User: The target is the CRISPR system Cms protein Csm2 from Planctomycetota, possibly one domain of it.

Target sequence: MNQFSSGGGRGGYRGNRRDERGGGPGGGRNALESVAQHWPDYLKDGYFGADGNLKIEYVSRERVELLAQKMATLTVHQIRRYFGHCRAIETRLKSGGVSWAAVWPEVRKLDVAAADGAAKQPRKIPDIFHDFIRRNVDAIKTEKDFLRGFLPHFEALVGFGQAYFKRERS

Starting minibinder: MSDFRDSPIFRRFRKARPKDASPERLARAVELFRSFRANNPEALEELSKIAKELGYSNEVELVISLSRLELREFLDQD

How does this design sit?

Expert: All structures and binding outcomes here are computed, not measured. The binder's helix 4 supplies most contacts: V60, V63, I64, L71, F74 and L75 lie along largely hydrophobic target surface, while E61 and R68 form salt bridges. F36 and R37 in helix 2 and L44 in helix 3 meet the target around its I56 and R61. Each round mutates the parent sequence, meaning the best design so far.

User: Suppose someone swaps in V60Y. Is that a predicted upgrade?

Expert: No, a large downgrade. V60 rests against target L54 and I56, and with tyrosine no reliable pose emerges. The ring is probably too bulky for this spot.

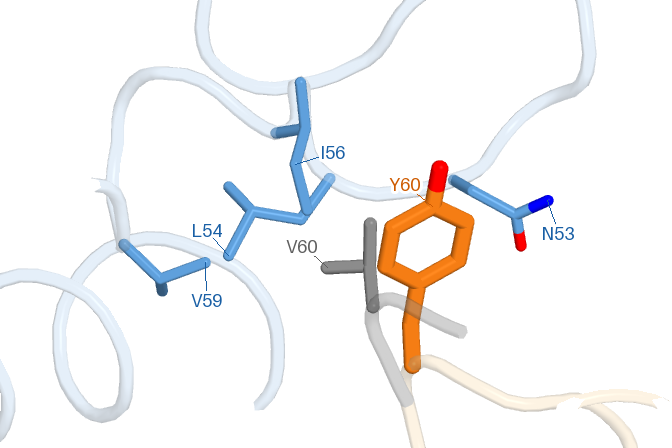
V60Y beside target N53, L54, I56 and V59, with the old side chain gray, the new one orange and target residues blue. Here and below, any dashes link polar atoms that lie close in one sampled model; some don't hold up in repeat predictions, and the text doesn't count them.

User: Does F74W compromise predicted binding?

Expert: No, it roughly matches the parent sequence. Tryptophan keeps phenylalanine's contacts with target V76, I79, V158 and Q162 and adds packing on R80. The site seems to accept a larger ring without rewarding it.

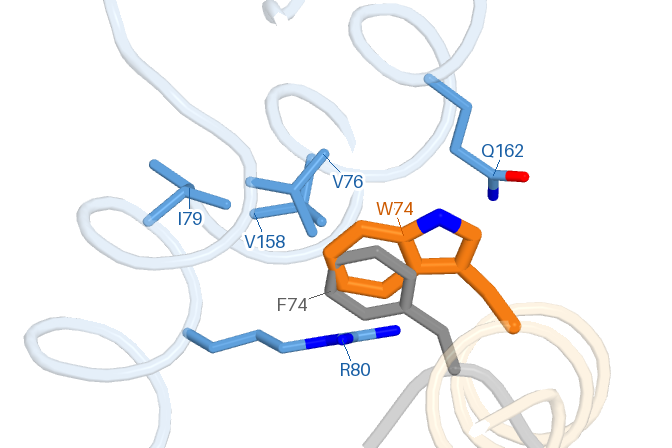
F74W with target V76, I79, R80, V158 and Q162.

User: Should the D6K, N39G variant bind worse?

Expert: No, it is predicted to bind about the same. Both positions are in loops. Neither residue at 6 holds a steady target contact, and N39 and G39 only graze target R61, so little is at stake.

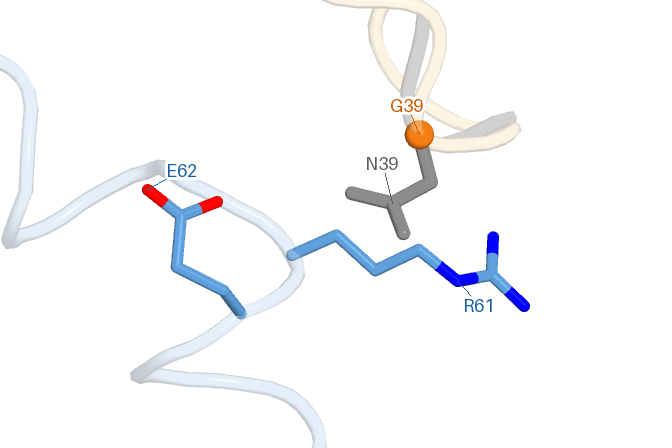
N39G near target R61 and E62.

User: Does modelled binding survive L71V intact?

Expert: Yes, and it improves. Valine keeps leucine's packing on target E155 and V158 and also meets F83. Binder E70 gains a hydrogen bond to target Q162, though binder R72 now nears the like-charged target R87, and the S57–N58 loop loses contacts. The shorter side chain may let helix 4 settle better. L71V carries forward.

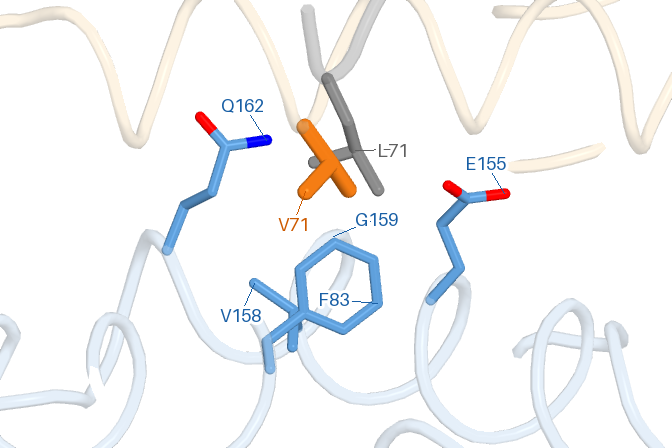
L71V among target F83, E155, V158, G159 and Q162.

User: Give a verdict on F74K: tighter, looser or the same?

Expert: Much looser, by prediction. F74 sits against target V76, V158 and Q162, and the lysine variant has no dependable pose. Since tryptophan is tolerated, this patch probably wants a broad nonpolar surface rather than a charge.

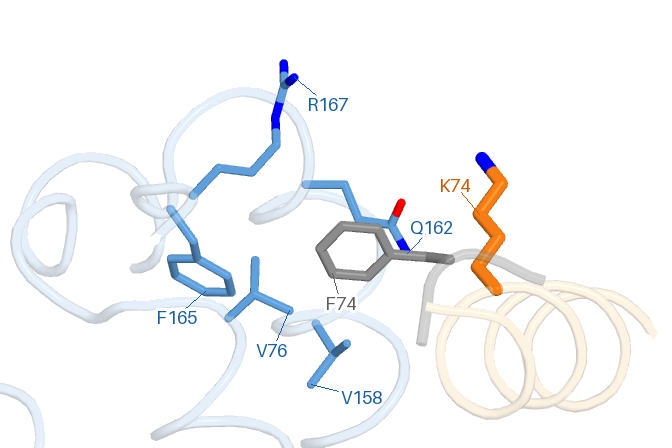
F74K with target V76, V158, Q162, F165 and R167.

User: What is the expected effect of R72E with D78N?

Expert: They are expected to enhance binding. On helix 4, E72 replaces the repulsion from target R87 with a salt bridge. At the binder's tail, D78 has no steady contact in this parent sequence, whereas N78 hydrogen-bonds to target R80 and R167. Either could contribute, and both carry forward.

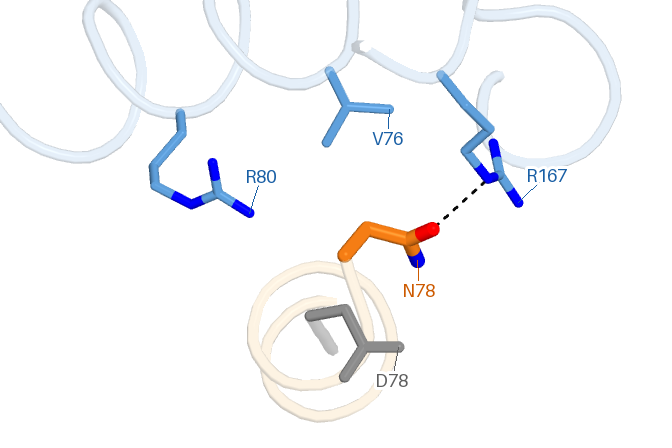
D78N near target V76, R80 and R167.

User: Suppose someone reverts with N78D. Is that a predicted upgrade?

Expert: No, more of a wash. Aspartate trades those hydrogen bonds for a salt bridge with target R80. That suggests R72E drives the previous gain. The parent sequence keeps N78.

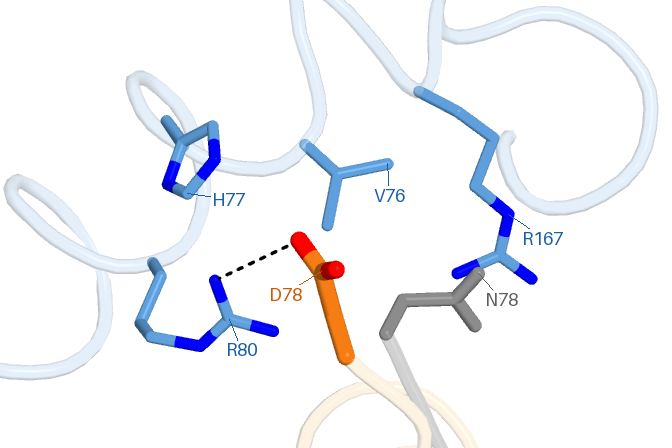
N78D near target V76, H77, R80 and R167.

User: Does I64T compromise predicted binding?

Expert: No, it is about level. Isoleucine and threonine both pack against target P152, so a smaller, more polar side chain apparently suffices at this point on helix 4.

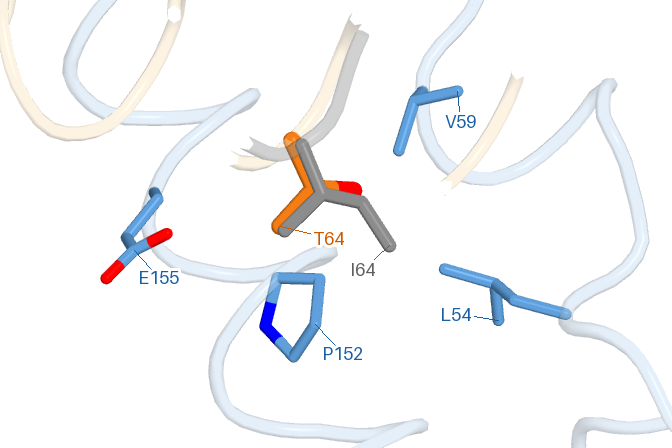
I64T with target L54, V59, P152 and E155.

User: Should the I64M, S67F variant bind worse?

Expert: No, the prediction is about the same. M64 keeps the contact with target P152. S67, a turn along, only brushes target E155 and A156, while F67 packs against both, plus V59, G159 and F160. Binder R37 also shifts its hydrogen bond from target R61 to G159. The contacts don't explain why the added packing brings no gain.

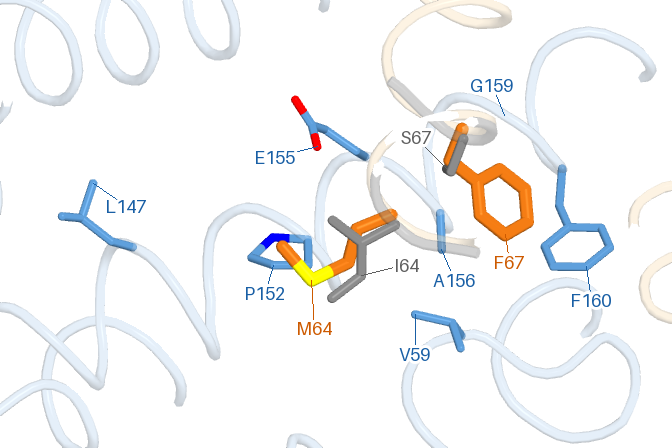
S67F and I64M with target V59, L147, P152, E155, A156, G159 and F160.

User: Does modelled binding survive E70I with E72Q?

Expert: Yes, intact, though helix 4 gives up E70's hydrogen bond to target Q162 and E72's salt bridge to target R87. The replacements make only glancing contact. Perhaps removing arginine's repulsion at 72 matters more than forming the bridge.

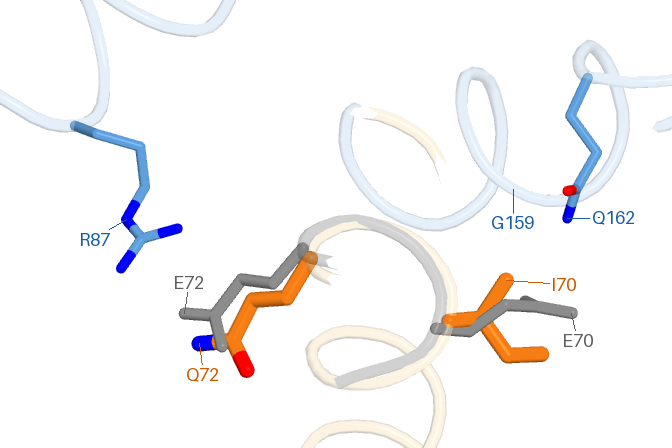
E70I and E72Q near target R87, G159 and Q162.

User: What is the verdict on L44I: tighter, looser or the same?

Expert: The same, as modelled. Both isomers give helix 3 a hydrophobic contact with target I56. Binder N58 picks up contacts with target D51 and N53, without evident benefit.

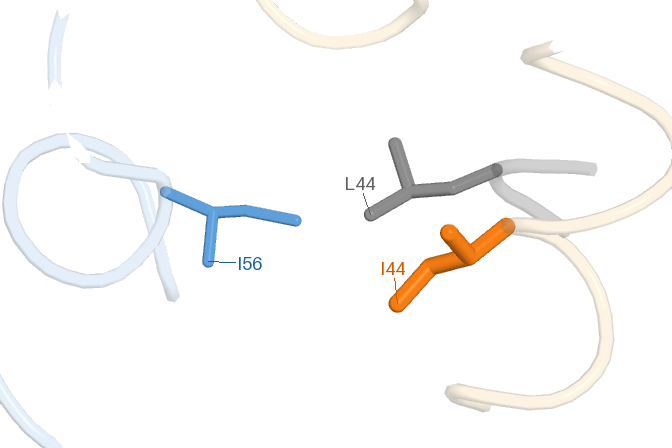
L44I beside target I56.

User: What is the expected effect of R37F?

Expert: It is expected to change little. R37 packs on target F160 and makes a backbone hydrogen bond with R61. F37 instead lies against target I56 and S60, which binder F36 leaves, while binder F33 takes over at target F160. Helix 2 seems to rearrange, with one ring standing in for another.

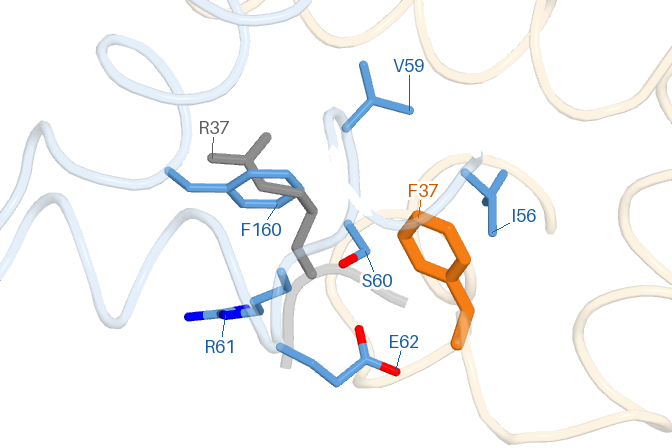
R37F with target I56, V59, S60, R61, E62 and F160, the old binder laid onto the new pose.

User: Suppose someone swaps in F36N and L75K. Is that a predicted upgrade?

Expert: No, a large downgrade. F36 covers target I56, V59 and S60, but N36 meets only R61, and neighboring binder R37 loses its contacts. On helix 4, K75 lacks leucine's packing on target F83. Losing hydrophobic cover is the likely cause, though the two mutations' shares can't be separated.

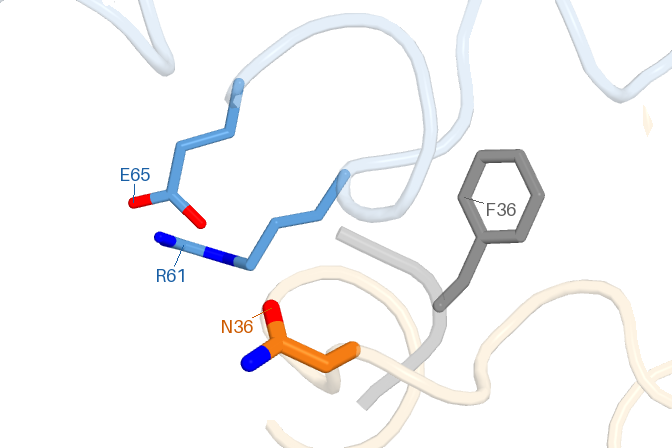
F36N near target R61 and E65, the old binder laid onto the new pose.

User: Does E61D with V71W compromise predicted binding?

Expert: Yes, severely, and no convincing pose remains. In the parent sequence, E61 pairs with target R148, and V71 fits against target F83, E155 and V158. Aspartate may fall short of the arginine, and tryptophan may crowd a site that prefers valine to leucine. Either could be responsible.

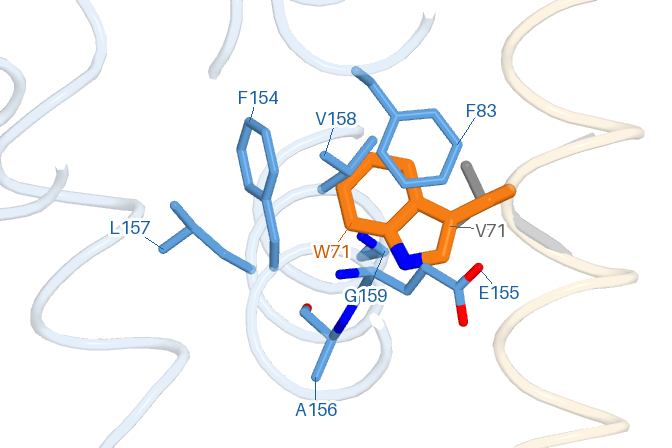
V71W with target F83, F154, E155, A156, L157, V158 and G159, the variant laid onto the earlier design's pose.

User: Should the R37W, R68Y variant bind worse?

Expert: Yes, it is predicted to bind far worse, with no trustworthy pose. R68, on helix 4, forms salt bridges with target E90 and E155 despite the nearby positive R87 and K94, and tyrosine cannot replace that charge. Position 37 tolerates phenylalanine, which points toward R68Y, but the bulkier tryptophan could also be at fault.

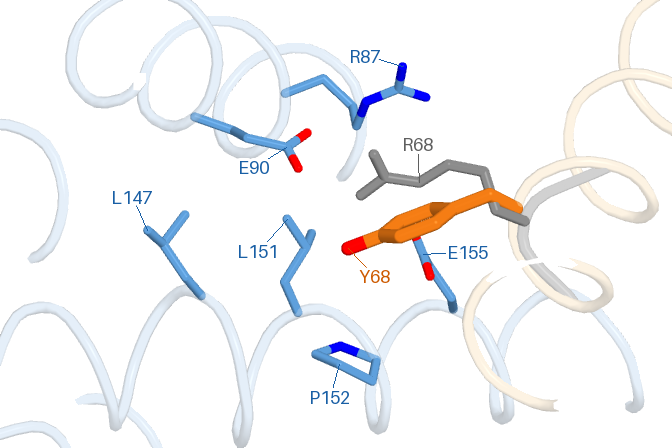
R68Y with target R87, E90, L147, L151, P152 and E155, the variant laid onto the earlier design's pose.

User: Which design comes out best?

Expert: The one carrying L71V, R72E and D78N. It has a confidently modelled interface and is predicted to bind far better than the start.

Final sequence: MSDFRDSPIFRRFRKARPKDASPERLARAVELFRSFRANNPEALEELSKIAKELGYSNEVELVISLSRLEVEEFLDQN

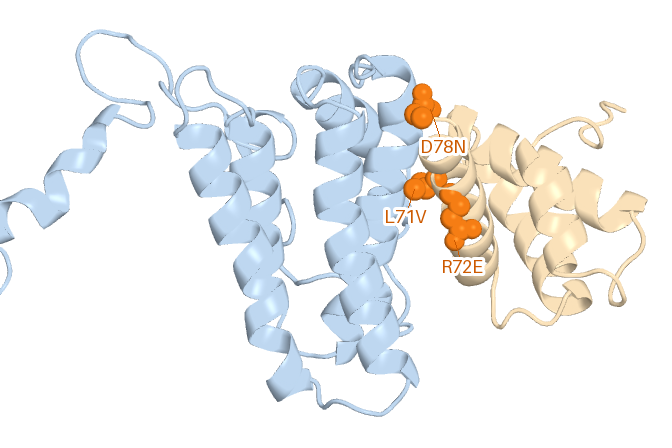
The final complex, with the target pale blue, the binder pale orange and side chains that differ from the start as orange spheres.

User: What does this target want from a binder?

Expert: The predictions favor a helix with well-sized hydrophobic side chains: valine at 60 by target I56, valine at 71 against target F83 and V158, and an aromatic ring at 74 by target V76. Position 72, facing target R87, seems best acidic or neutral.

On weaker evidence from paired mutations, they favor keeping F36 and L75 hydrophobic, E61 opposite target R148, and R68 opposite target E90 and E155. Binder positions 44, 64 and 78 accept the substitutions tried, and extra contacts alone need not help.

They disfavor tyrosine at 60 and lysine at 74, and probably a large ring at 71 or a positive charge at 72.